Side-chain preferences of a minibinder against a DUF1858 domain

The target is a DUF1858 domain-containing protein from an Elusimicrobiota bacterium, and the sequence used may represent a single domain of it. Its binding site is mostly helical, with contributions from loops. All structures and binding outcomes described here are computed, not measured.

Target sequence: MEEKIINPDWTLFEILEKYPQAENVLYSLGFAGVKNPVMKNTHARIMTLRKGCSHLGIEEKKVKEELEKAGFKISF

Starting minibinder of 88 residues: MSYYEKALERYKNYSDEELEKMAFALSQKLAAGEISPEEIIELAAIIQVMLESRKRKNKMSKRQRENMEKAAEIMLKFAEKAEKELNQ

Modelled complex:
Amino acid sequence: MEEKIINPDWTLFEILEKYPQAENVLYSLGFAGVKNPVMKNTHARIMTLRKGCSHLGIEEKKVKEELEKAGFKISF
Amino acid sequence: MSYYEKALERYKNYSDEELEKMAFALSQKLAAGEISPEEIIELAAIIQVMLESRKRKNKMSKRQRENMEKAAEIMLKFAEKAEKELNQ
């Protein structure tokens, strides 16, 4: 079984390091910093997906749905 | 004391949650190119204080610590440039 599991307590940097293909999905969900070189190399190393949802007001349910459509599995 | 050292002393008085919110807000300004030299120094200090707090609580994996140390290192270089600008 080739499930691509994302831990919501990984930083955005760690997620993109393991699964670069998640970048566009995260960007479309509102994580604009994943495509900004400065943010990607600084703040993304600190911000977890779970904390990012909280700070940006992005619903975890929506994030789970969109990531699962892209072939990832995540449990908040 | 340098501007950076003063900022470190100021920001050690905040909770982890407060620091995270402030770091997020300043990082957005940095990404937008709307950040001042003073704010760059403050952001670097906030990230360093967050790093030291998480290290004391021993709640990071080795990989997480290394990534946060890298972010703090990058921000310190930005802060050093900003400090020189303010000191001329």
């Amino acid at each position: 079984m080739e499930e691509k599991i994302i831990n919501p307590d990984w930083t955005l940097f760690e997620i993109l390091e393991k699964y670069p293909q998640a970048e566009n999905v995260l960007y479309s969900l509102g994580f604009a910093g994943v495509k900004n070189p400065v943010m990607k190399n600084t703040h993304a190393r600190i911000m977890t997906l779970r904390k990012g949802c909280s700070h940006l007001g992005i619903e975890e349910k929506k994030v789970k749905e969109e990531l699962e459509k892209a072939g990832f599995k995540i449990s908040f | 004391m340098s501007y950076y050292e003063k900022a470190l002393e100021r920001y050690k008085n905040y909770s982890d949650e407060e620091l995270e919110k402030m770091a997020f807000a300043l990082s957005q300004k940095l990404a937008a190119g709307e950040i001042s030299p003073e704010e760059i120094i403050e952001l670097a200090a906030i990230i360093q204080v967050m790093l030291e707090s998480r290290k004391r609580k021993n709640k990071m994996s080795k990989r997480q610590r290394e990534n946060m140390e890298k972010a703090a290192e990058i921000m310190l270089k930005f802060a050093e440039k900003a400090e020189k600008e303010l000191n001329q």

The binder meets the site with its second, third and fourth helices. Each design introduces mutations into the best binder so far, called the parent sequence, and is compared with it.

1. I47A ranks worse than the parent sequence. In the binder's third helix, Ile47 rests against target Ile46, whereas alanine makes no lasting contact. A new hydrogen bond from binder Ser27 to target His43 apparently cannot replace this hydrophobic packing.

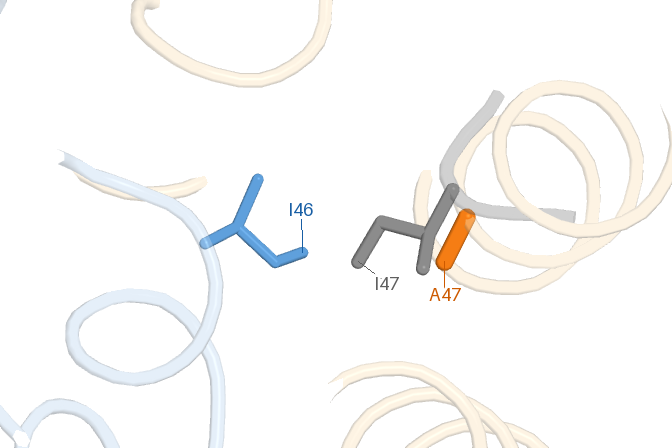
I47A beside target Ile46, with the old side chain gray, the new one orange and target residues blue. Each close-up shows one of several predicted models, with close polar atoms joined by dashes; the discussion ignores those that don't recur across predictions.

2. K21Q leaves predicted binding essentially unchanged. Lysine and glutamine at this second-helix position both merely graze target His55, so the charge probably contributes little. The parent sequence is retained.

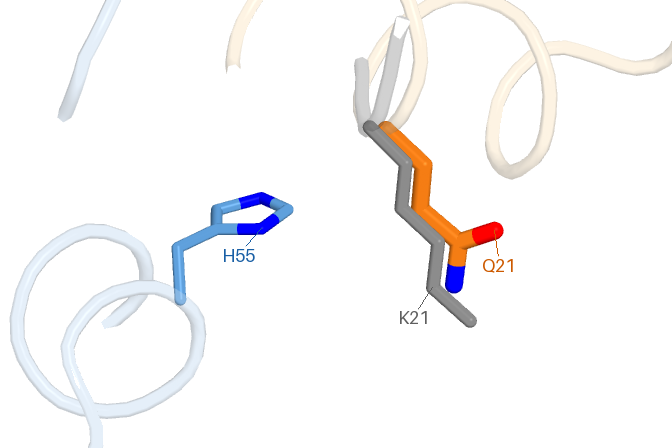
K21Q with target His55.

3. N67W ranks about level with the parent sequence and is not adopted. Asn67, in the fourth helix, contacts target Phe13 and Arg45 and hydrogen-bonds to the latter. Tryptophan keeps both neighbors, has a backbone hydrogen bond with Arg45 and also reaches target Glu14. However, binder Arg63 loses its salt bridge to target Glu17, and these changes may cancel.

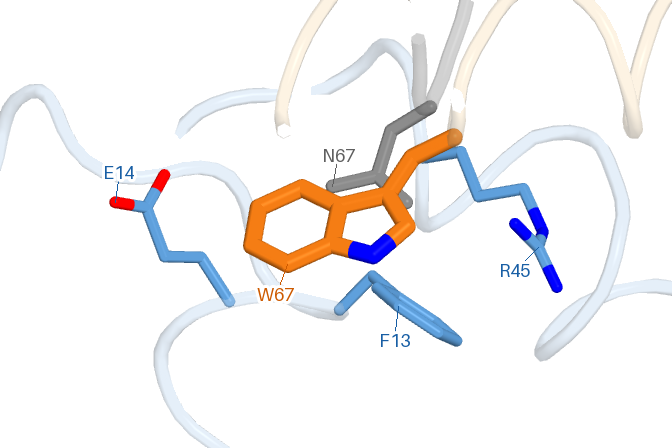
N67W with target Phe13, Glu14 and Arg45.

4. A71I is computed to be strongly unfavorable. Ala71, in the fourth helix, nestles against target Thr42, Arg45 and Ile46. With isoleucine the complex cannot be modelled reliably, which suggests that there is no room for a larger, branched side chain.

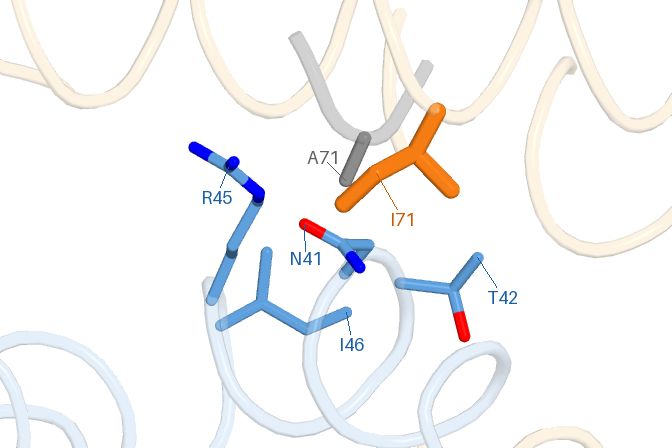
A71I with target Asn41, Thr42, Arg45 and Ile46.

5. With M68I, predicted affinity stays about the same, and methionine is kept. Both side chains lean on target Ile46 from the fourth helix, consistent with an even exchange between hydrophobic residues of similar size.

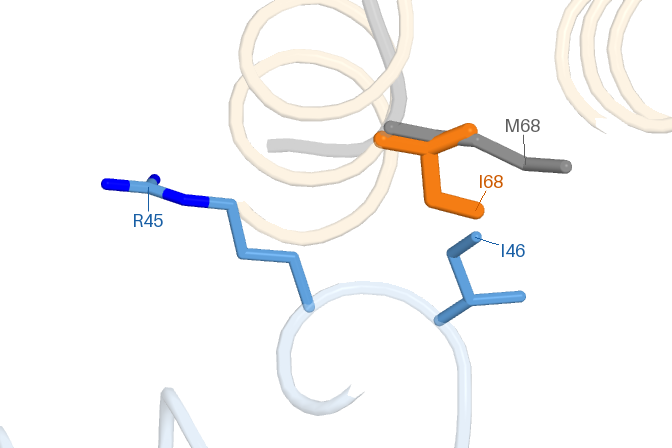
M68I with target Arg45 and Ile46.

6. M50K is computed to be roughly neutral and is not carried forward. Met50, in the third helix, only brushes target Ile46, and lysine has no persistent partner, so the position seems peripheral. Elsewhere, binder Glu20 gains a hydrogen bond to target His55, while binder Phe24 loses contact with target Met47.

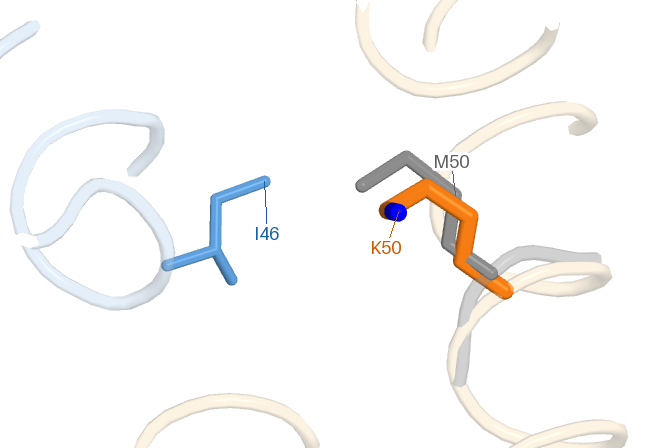
M50K with target Ile46.

7. Predicted binding is much weaker with S27I. Like serine, isoleucine lies against target Met39 and His43 from the second helix. Binder Arg63 gains a salt bridge to target Glu14, but binder Glu20 and Asn67 stop packing against target Lys51 and Phe13, respectively. Such distant changes suggest that the extra bulk shifts the whole binder.

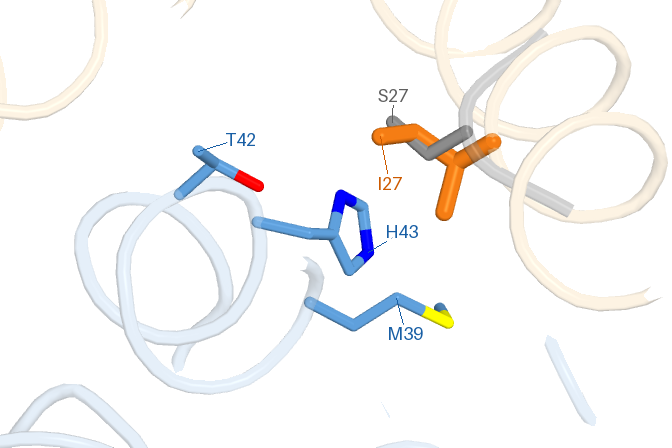
S27I with target Met39, Thr42 and His43.

8. N67Y ranks worse. Tyrosine adds contact with target Glu14 to that with Phe13 and Arg45, and trades the hydrogen bond to Arg45 for one to target Glu17. Size alone is an unlikely cause, since tryptophan is tolerated. The polar trade may be a poor one.

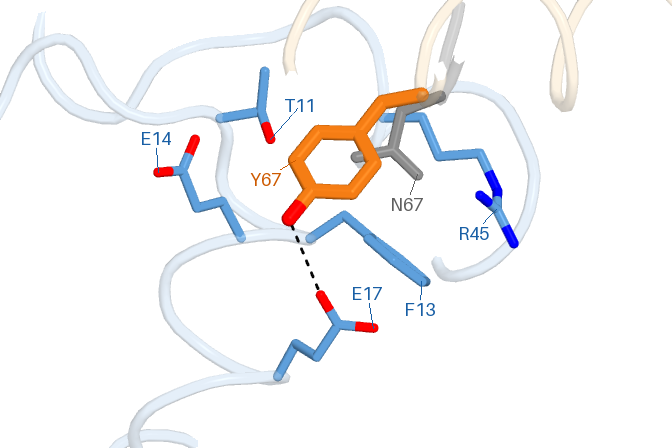
N67Y with target Thr11, Phe13, Glu14, Glu17 and Arg45.

9. M68F is computed to be favorable, and this design becomes the parent sequence. The partner remains target Ile46, so the contacts alone do not explain the gain. A broad, rigid ring may cover that side chain better than methionine or isoleucine does.

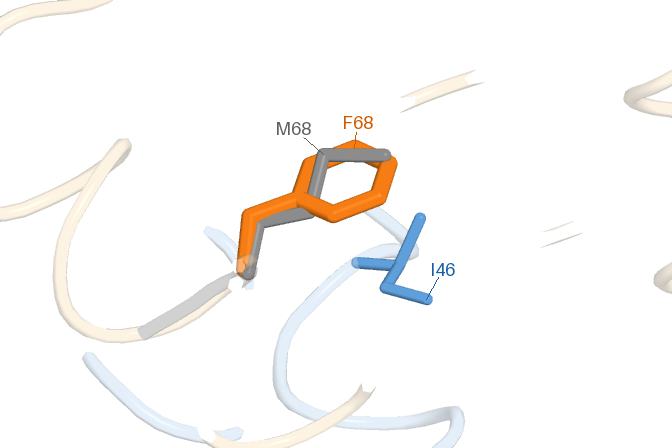
M68F with target Ile46.

10. With E20Q, computed binding goes down sharply. Glu20, in the second helix, forms a salt bridge with target Lys51, while glutamine simply rests against target His55. Because the two side chains are nearly the same shape, the lost negative charge is the likely cause.

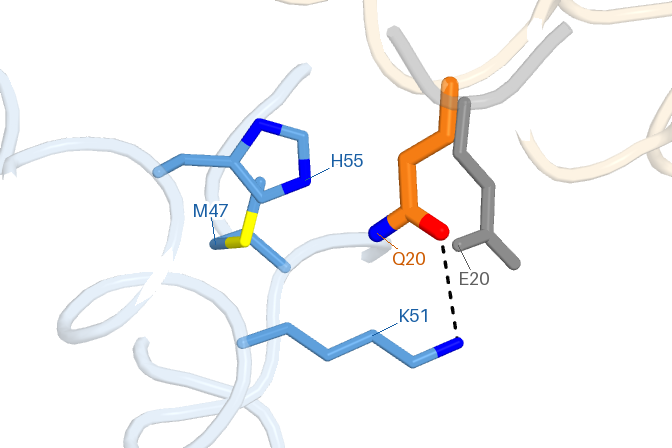
E20Q with target Met47, Lys51 and His55.

11. K70H gives lower predicted affinity. Lys70, in the fourth helix, lies along target Arg45, and histidine keeps that contact while adding a hydrogen bond. The decline has no evident source in the contacts, and it shows that an extra hydrogen bond need not help.

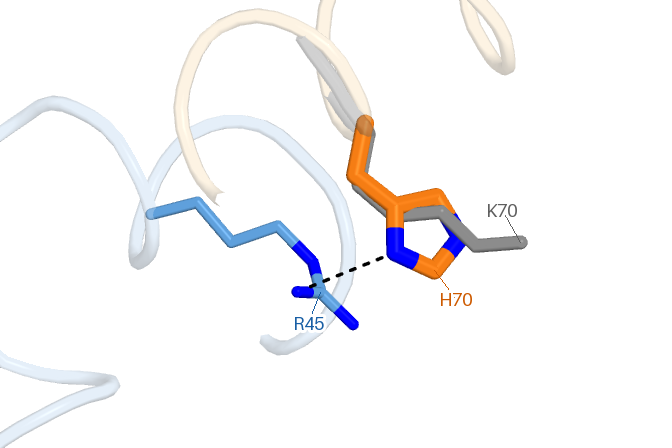
K70H with target Arg45.

12. F68W+I74Y ranks far worse. Both fourth-helix positions keep their target partners, Ile46 for residue 68 and Asn41 and Thr42 for residue 74, and binder Leu30 gains contact with target Met39. The larger rings may crowd the interface, but their separate effects are unknown.

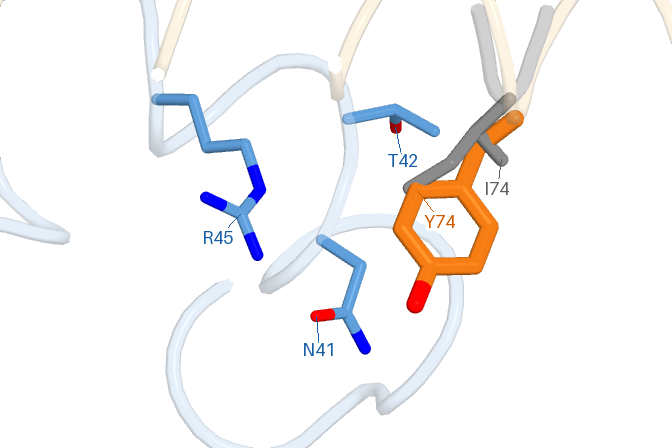
I74Y, one mutation of the pair, with target Asn41, Thr42 and Arg45.

13. Predicted binding is stronger with L43Q+N67L, and both mutations enter the parent sequence. In the third helix, Leu43 has no stable partner, whereas glutamine packs against and hydrogen-bonds to target His43. Leu67 gives up asparagine's hydrogen bond but lies against target Phe13, Glu14 and Arg45, whose ring and aliphatic segments can suit a nonpolar neighbor. Binder Gln64 also gains hydrogen bonds to target Glu14 and the backbone of target Asp9. Neither mutation can be credited individually.

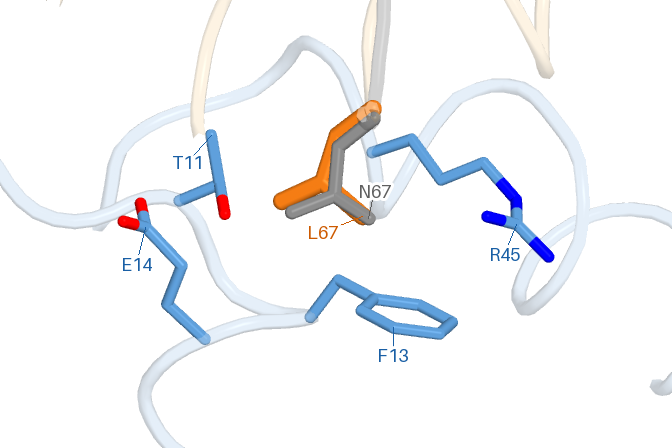
N67L, one mutation of the pair, with target Thr11, Phe13, Glu14 and Arg45.

14. Computed binding goes up with A31L, which joins the parent sequence. Ala31, in the second helix, touches only target Met39. Leucine extends to target Ala32, Gly33 and Asn36 as well, and binder Leu30 now meets Met39. The longer side chain probably fills space left open by the target's small residues.

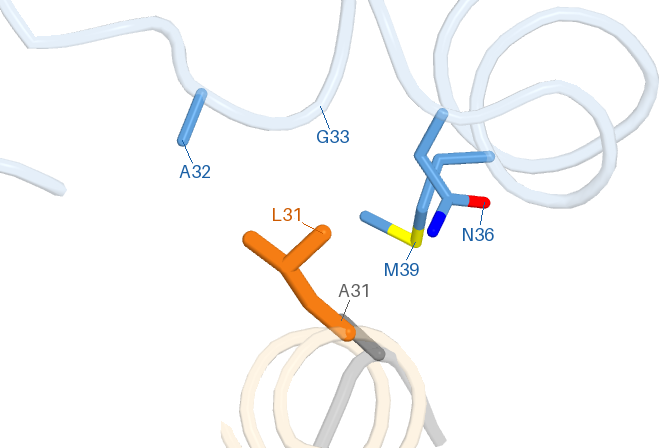
A31L with target Ala32, Gly33, Asn36 and Met39.

15. F24K+R54D is computed to be highly unfavorable, and no dependable bound arrangement emerges. In the parent sequence, second-helix Phe24 sits against target Met47, His55 and Leu56, and third-helix Arg54 lies near the like charge of target Lys51. Aspartate might relieve that repulsion, while lysine would put a charge on a largely hydrophobic patch. The latter is the more plausible problem, although neither mutation is tested alone.

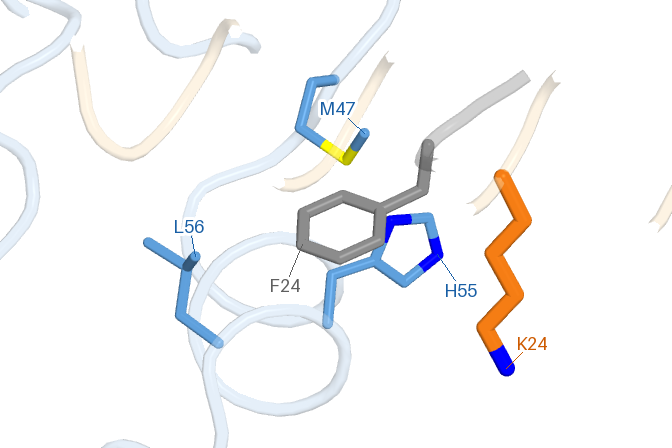
F24K, one mutation of the pair, with target Met47, His55 and Leu56.

16. Predicted affinity is lower with L67Y, so leucine stays. Tyrosine preserves the contacts with target Phe13, Glu14 and Arg45 and again hydrogen-bonds to target Glu17, while binder Arg63 loses its salt bridge to Glu17. Both tyrosine designs place a hydroxyl at this glutamate, perhaps at a desolvation cost that the bond does not repay.

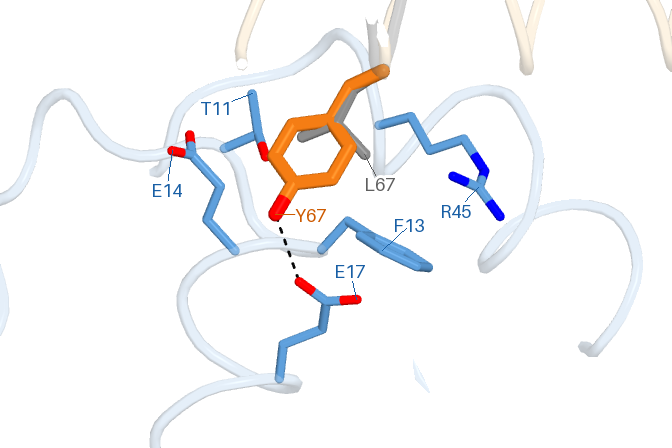
L67Y with target Thr11, Phe13, Glu14, Glu17 and Arg45.

The best binder overall is design 14, which carries A31L+L43Q+N67L+M68F. It ranks far better than the starting sequence, and its interface is predicted with confidence.

Final sequence: MSYYEKALERYKNYSDEELEKMAFALSQKLLAGEISPEEIIEQAAIIQVMLESRKRKNKMSKRQRELFEKAAEIMLKFAEKAEKELNQ

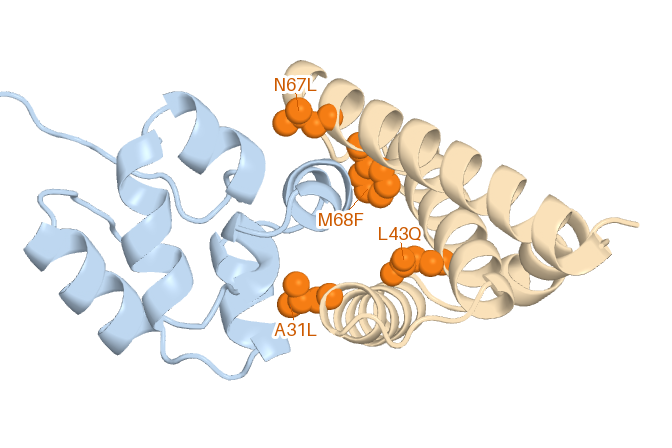
The final complex, with the target pale blue, the binder pale orange and side chains that differ from the start as orange spheres.

Against this target, the predictions favor hydrophobic cover around target Ile46, supplied by binder Ile47 and Phe68, and a leucine at binder position 31 beside target Ala32, Gly33 and Met39. Binder Phe24 on the target's Met47 and Leu56 patch also appears worth keeping. Binder positions 27 and 71 seem to need small side chains. The clearest polar preference is for an acidic residue at binder position 20, opposite target Lys51. Binder Gln43, facing target His43, and binder Leu67, beside target Phe13, are favored as a pair.

The predictions argue against shortening binder Ile47, neutralizing Glu20, or placing isoleucine at 27 or 71, tyrosine at 67 or histidine at 70. They also disfavor the combinations F68W+I74Y and F24K+R54D. Binder positions 21 and 50 tolerate the polar replacements tried and appear to carry little of the interface.